# Editing a nanobody against Cro protein

The target is Cro protein: MARSEIEVGELYMILKDRKQLASVMIVQGISQRELAKAAGWKSHSYLGRLLRGEKRTLDGDAALRIAHRLGMPVDMLFLTVVSEKTGSEIRSSDTKRGVA

The starting nanobody, numbered sequentially rather than by an antibody scheme: EVQLVESGGGLVQAGGSLRLSCAASGFTSSNYFTYWYRQAPGKQRVVVASIIGGGTTGYSNSVKGRFTISRDNAKNTVYLQMNSLKPEDTAVYYCARLDFYSDGYDAHWGQGTQVTVSS

Every structure and every effect on binding described here is predicted by computation, not measured.

## Design 1: asparagine 31 to aspartate

The binder's Asn31, in the first antigen-binding loop (CDR1), has no stable contact with the target. With aspartate there, predicted affinity is essentially unchanged, and the starting sequence remains the working design.

Asp31 only grazes the target's Lys19, which the binder's Phe100 now also contacts. The opposite charges probably meet too loosely to matter.

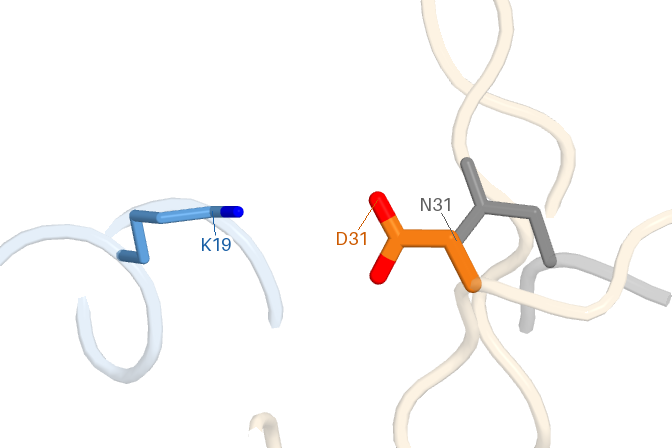
Asparagine 31 to aspartate beside Lys19, with the old side chain gray, the new one orange and the target blue. Here and below, any dashes link polar atoms that lie close in one sampled model; some don't hold up in repeat predictions, and the text doesn't count them.

## Design 2: tyrosine 59 to histidine

The binder's Tyr59, in CDR2, brushes the target's Met76. Histidine leaves the modelled interaction about as strong as before and is not kept.

His59 lightly touches the target's Asp75 and Met76, so both rings seem peripheral to the interface.

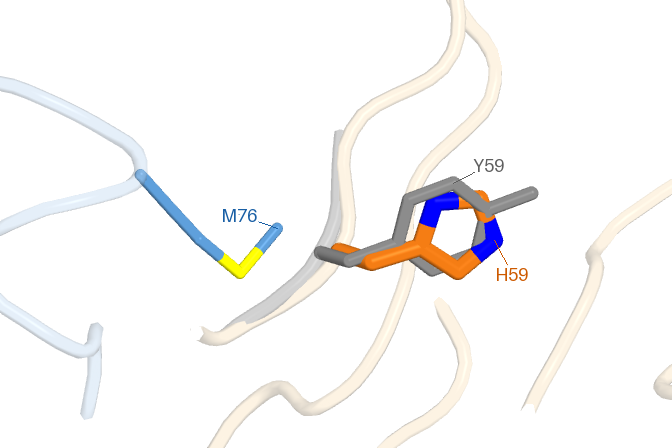
Tyrosine 59 to histidine near target Met76, with the old binder laid onto the new pose.

## Design 3: tyrosine 35 to isoleucine

The binder's Tyr35, in CDR1, rests against the target's Gln20 and Val24 and hydrogen-bonds to its Ser23. Isoleucine is expected to reduce affinity sharply, and the edit is dropped.

The binder can no longer be placed reliably. Isoleucine is shorter and branches close to the backbone, a shape that may fit poorly here.

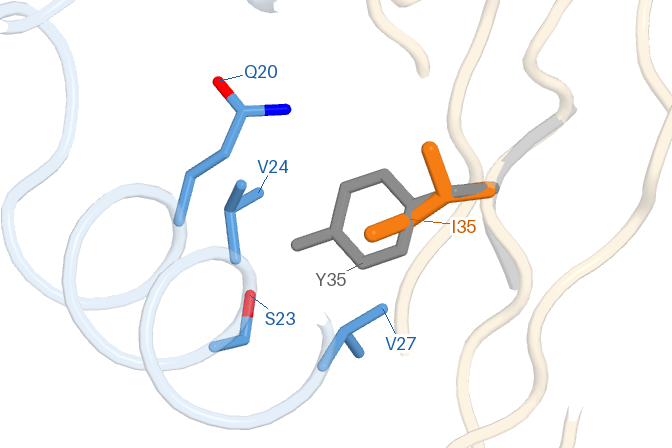
Tyrosine 35 to isoleucine, laid onto the earlier pose, with target Gln20, Ser23, Val24 and Val27.

## Design 4: asparagine 31 to aspartate and phenylalanine 33 to tyrosine

In the binder's CDR1, Asn31 has no steady partner, while Phe33 lies against the target's Ser23. With both edits the modelled interaction gets stronger, and this becomes the working design.

Asp31 forms a salt bridge with the target's Lys19, which the binder's Phe100 also contacts. Tyr33 hydrogen-bonds to the target's Asp17 and lies along its Lys19 and Gln20. Since aspartate alone changed little, the added hydroxyl probably matters, perhaps partly by positioning the loop so that the charges can pair.

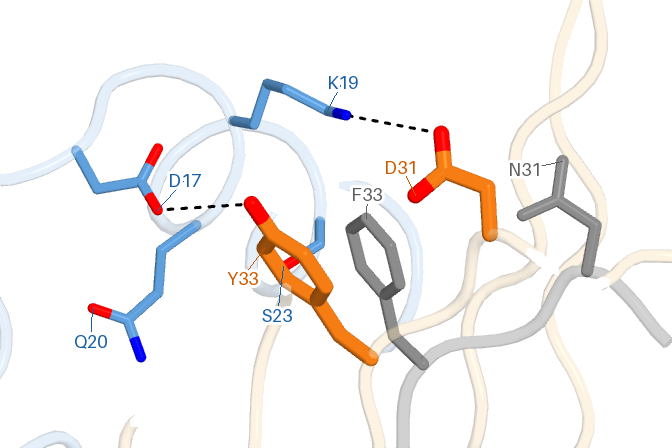
Asparagine 31 to aspartate and phenylalanine 33 to tyrosine, with target Asp17, Lys19, Gln20 and Ser23.

## Design 5: serine 50 to leucine and tyrosine 105 to methionine

The binder's Ser50, in CDR2, skims the target's Gln20 and Met76, and Tyr105, in CDR3, leans on the target's Ile26. The edited design is far inferior by the score, and neither edit is kept.

No dependable pose emerges. Leucine might crowd a small polar site, or flexible methionine might cover Ile26 less well than a ring, but the effects cannot be separated.

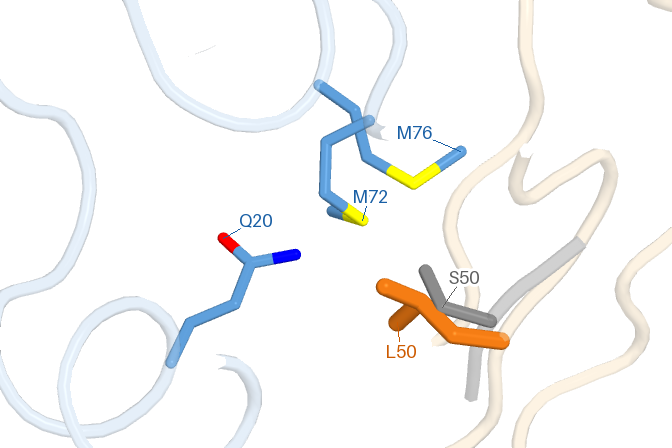
Serine 50 to leucine, with target Gln20, Met72 and Met76.

## Design 6: tyrosine 35 to glutamine and tyrosine 105 to valine

The binder's Tyr35 contacts the target's Gln20, Ser23 and Val24, while Tyr105 covers the target's Ile26. Replacing both makes the modelled interaction much weaker, so the working design stands.

The binder's placement is too uncertain to read contacts from. Losing two rings plausibly removes too much packing against the target helix, though neither edit can be blamed individually.

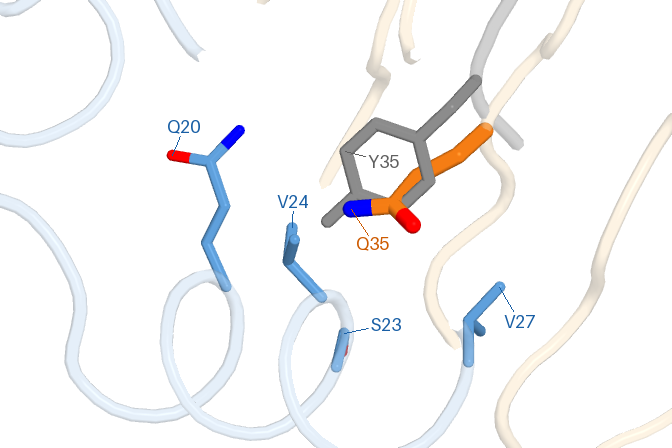
Tyrosine 35 to glutamine, with target Gln20, Ser23, Val24 and Val27.

## Design 7: tyrosine 33 to asparagine and alanine 107 to tyrosine

The binder's Tyr33 hydrogen-bonds to the target's Asp17 and contacts its Lys19 and Gln20, while Ala107, in CDR3, sits against the target's Val27. Together the edits are expected to reduce affinity greatly, and both are discarded.

The prediction settles on no clear arrangement. Asparagine may be too short to reach Asp17, and tyrosine may be too bulky at 107.

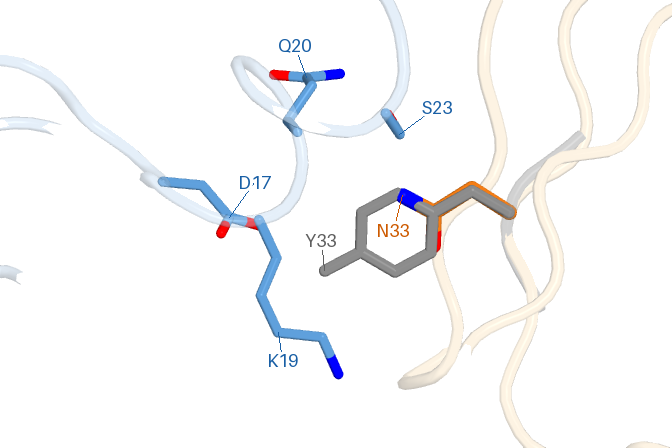
Tyrosine 33 to asparagine, laid onto the earlier pose, with target Asp17, Lys19, Gln20 and Ser23.

## Design 8: isoleucine 52 to threonine

The binder's Ile52, in CDR2, presses against the target's Gln20. Threonine is superior by the score and joins the working design.

Thr52 has no steady target contact, while the binder's Leu98 gains one with the target's Val27. A smaller, more polar residue may be an easier neighbour for Gln20, but the contacts do not clearly explain the gain.

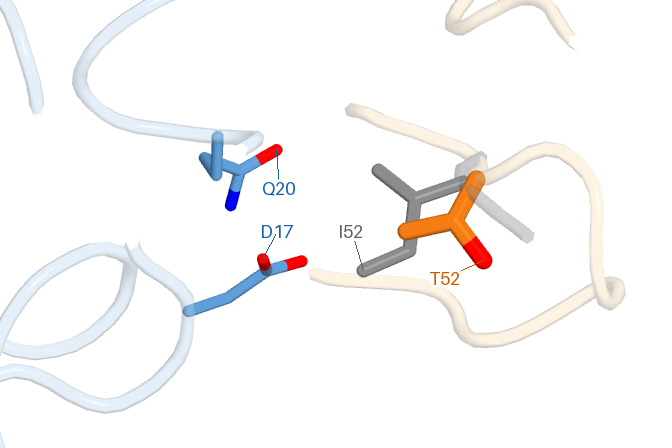
Isoleucine 52 to threonine, with target Asp17 and Gln20.

## Design 9: tyrosine 33 to asparagine

The binder's Tyr33 now lies against the target's Asp17, Lys19, Gln20 and Ser23, keeping its hydrogen bond to Asp17. With asparagine, the modelled interaction gets far weaker, and tyrosine stays.

There is no trustworthy pose to inspect, but this edit is damaging even with Ala107 intact. A short amide probably cannot replace the ring's reach and surface.

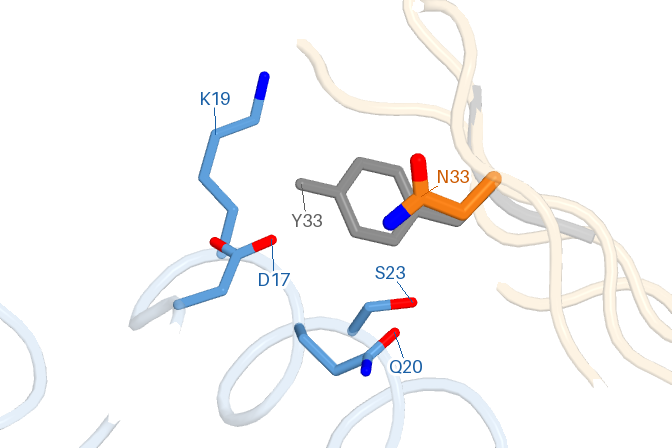
Tyrosine 33 to asparagine, overlaid on the earlier pose beside target Asp17, Lys19, Gln20 and Ser23.

## Design 10: tyrosine 33 to phenylalanine

This edit removes only the hydroxyl from the binder's Tyr33, the hydrogen-bond partner of the target's Asp17. A large loss of affinity is predicted, so the edit is set aside.

Phe33 still contacts the target's Lys19 and Gln20 but loses Asp17 and Ser23. The ring alone appears insufficient, which points to the hydroxyl donating a valuable hydrogen bond to the Asp17 carboxylate.

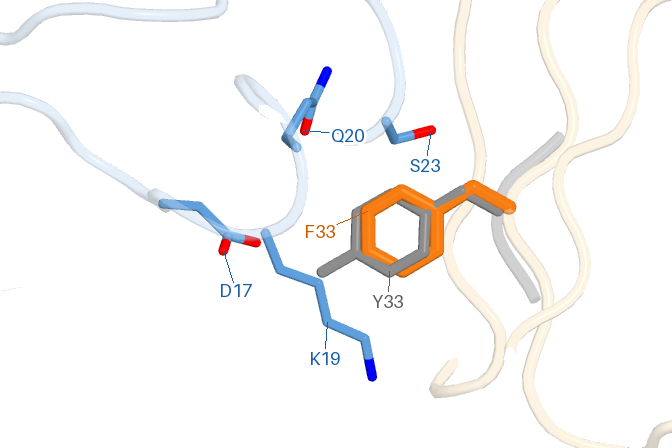
Tyrosine 33 to phenylalanine, with target Asp17, Lys19, Gln20 and Ser23.

## Design 11: leucine 98 to valine

The binder's Leu98, in CDR3, contacts the target's Ser23, Ile26 and Val27. Valine is expected to enhance affinity and is carried forward.

Val98 keeps Ser23 and Ile26, while the binder's Ala96 now meets Val27 and its Phe100 reaches Ile26. In the binder's framework, Val46 and Val47 lose their contacts with the target's Gly71, including a backbone hydrogen bond, and Val47 leaves the target's Met76. The shorter side chain may let CDR3 settle closer to the helix, outweighing those losses.

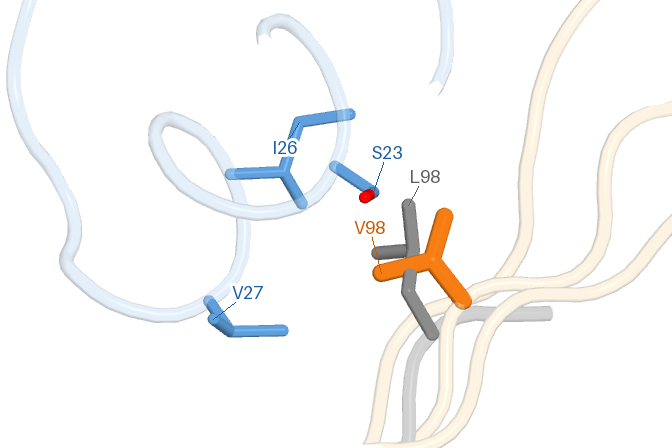
Leucine 98 to valine, with target Ser23, Ile26 and Val27.

## Design 12: tyrosine 33 to asparagine and alanine 107 to tyrosine

In the new working design, Tyr33 still hydrogen-bonds to the target's Asp17, while Ala107 only brushes the target's Ile26. The paired edits are again far inferior by the score and are not adopted.

The binder finds no reliable position. Losing the Asp17 bond probably contributes, and added bulk at 107 may compound it.

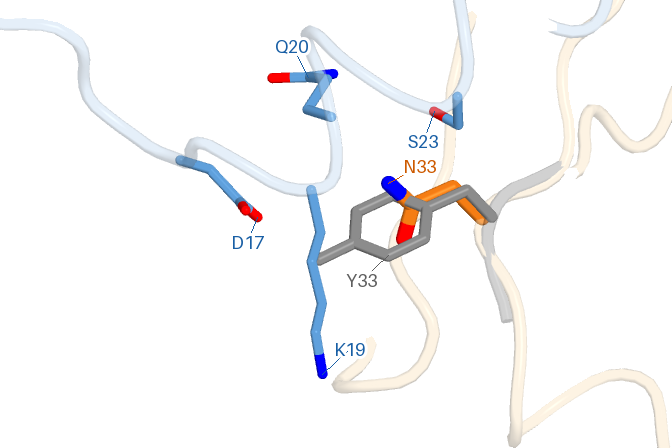
Tyrosine 33 to asparagine, placed on the earlier pose, with target Asp17, Lys19, Gln20 and Ser23.

## Design 13: phenylalanine 100 to serine

The binder's Phe100, in CDR3, spreads across the target's Lys19, Ala22, Ser23 and Ile26. Serine weakens the modelled interaction, so phenylalanine is retained.

Ser100 merely grazes Lys19, and the binder's Ala96 and Val98 lose the target's Val27 and Ile26, respectively. The binder's Val47 regains the target's Gly71 and Met76, apparently without compensating. A broad nonpolar ring seems to help hold CDR3 against the helix.

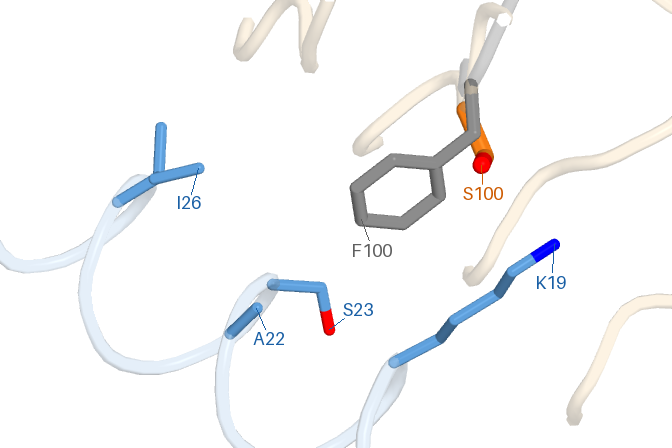
Phenylalanine 100 to serine, with target Lys19, Ala22, Ser23 and Ile26.

## Design 14: tyrosine 35 to leucine

The binder's Tyr35 now hydrogen-bonds to the target's Ser23 and Gln20 backbone, and rests on Ser23 and Val24. Leucine is about level by the score, and the working design keeps tyrosine.

Leu35 makes only light contact with the target's Val24, Val27 and Met72, and the binder's Phe100 loses Ser23. Tyrosine's hydrogen bonds thus appear dispensable here. Leucine may fit better than isoleucine did, or the edits adopted since may make this position more tolerant.

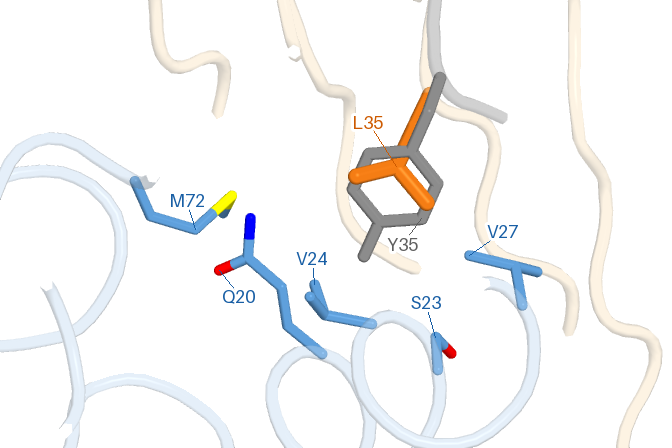
Tyrosine 35 to leucine, with target Gln20, Ser23, Val24, Val27 and Met72.

## Design 15: tyrosine 33 to asparagine

The binder's Tyr33, touching the target's Asp17, Lys19, Gln20 and Ser23, is now replaced with Val98 present. The edit is expected to reduce affinity, though less severely than before, and is not kept.

Asn33 hydrogen-bonds to Gln20 but misses Asp17. The binder's Tyr35 gains contact with Gln20, while its Val98 and Phe100 lose the target's Ile26. Val98 may help preserve a pose, and comparison with design 12 suggests that Tyr107 did additional harm there.

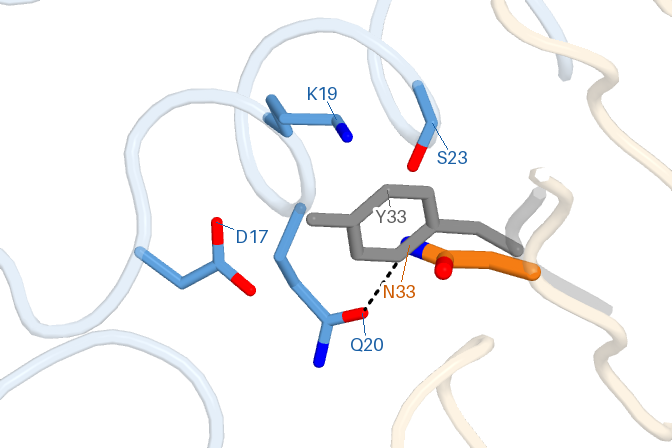
Tyrosine 33 to asparagine, with target Asp17, Lys19, Gln20 and Ser23.

## Design 16: tyrosine 33 to histidine

Another polar ring replaces the binder's Tyr33, which bonds to the target's Asp17 and lies along the adjoining helix. The modelled interaction gets much weaker, and the edit is rejected.

His33 contacts the target's Lys19 and Gln20 and hydrogen-bonds to Gln20 and Ser23, while the binder's Phe100 loses the target's Ile26. Like phenylalanine and asparagine, histidine misses Asp17, and other hydrogen bonds apparently cannot substitute.

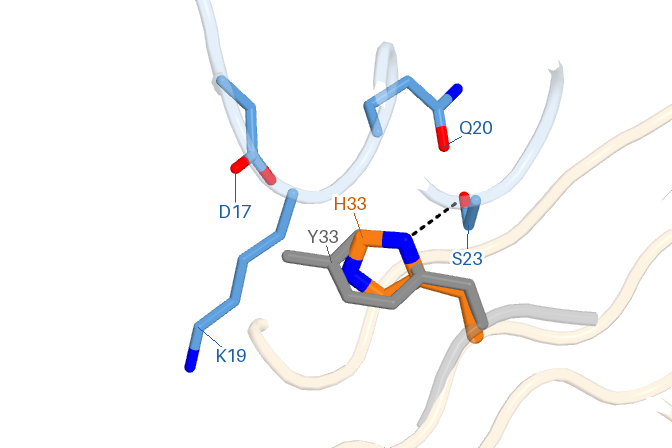
Tyrosine 33 to histidine, with target Asp17, Lys19, Gln20 and Ser23.

## What Cro protein wants from a binder

The best overall is design 11, which carries Asp31, Tyr33, Thr52 and Val98. It is far superior to the start by the score, and its interface is predicted with confidence.

Its sequence: EVQLVESGGGLVQAGGSLRLSCAASGFTSSDYYTYWYRQAPGKQRVVVASITGGGTTGYSNSVKGRFTISRDNAKNTVYLQMNSLKPEDTAVYYCARVDFYSDGYDAHWGQGTQVTVSS

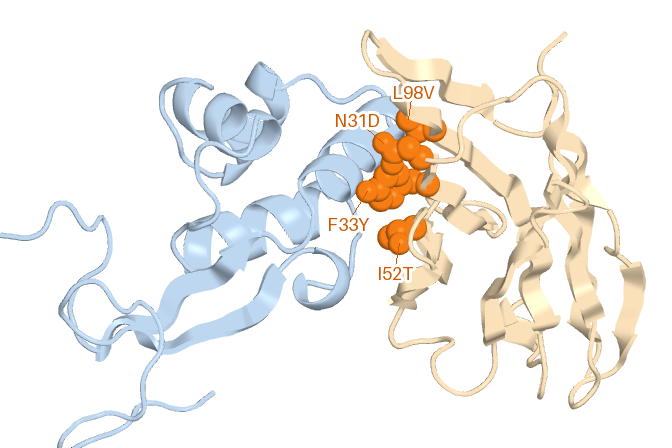
The final complex, with the target pale blue, the binder pale orange and the side chains that differ from the start as orange spheres.

The predictions favor a binder that covers the target helix from Lys19 to Gln28. At the polar end, they favor tyrosine at binder position 33, bonded to the target's Asp17, accompanied by aspartate at 31 to pair with the target's Lys19. Nearby, threonine is preferred to isoleucine at binder position 52.

Around the target's Ile26 and Val27, they favor close nonpolar packing, with compact valine at binder position 98 and a broad ring at 100. The binder's Tyr37, Ala96, Tyr105 and Trp109 complete this patch. Its Val47, Ser50 and Lys64 meet the target's Met72, Gln20 and Asp75, respectively, though none of these supporting residues is edited alone. Binder position 35 suits tyrosine and, in the final design, tolerates leucine.

In the binder, the predictions argue against phenylalanine, histidine or asparagine at 33, isoleucine at 35, serine at 100 and probably tyrosine at 107. Leu50 with Met105, and Gln35 with Val105, are disfavored as pairs.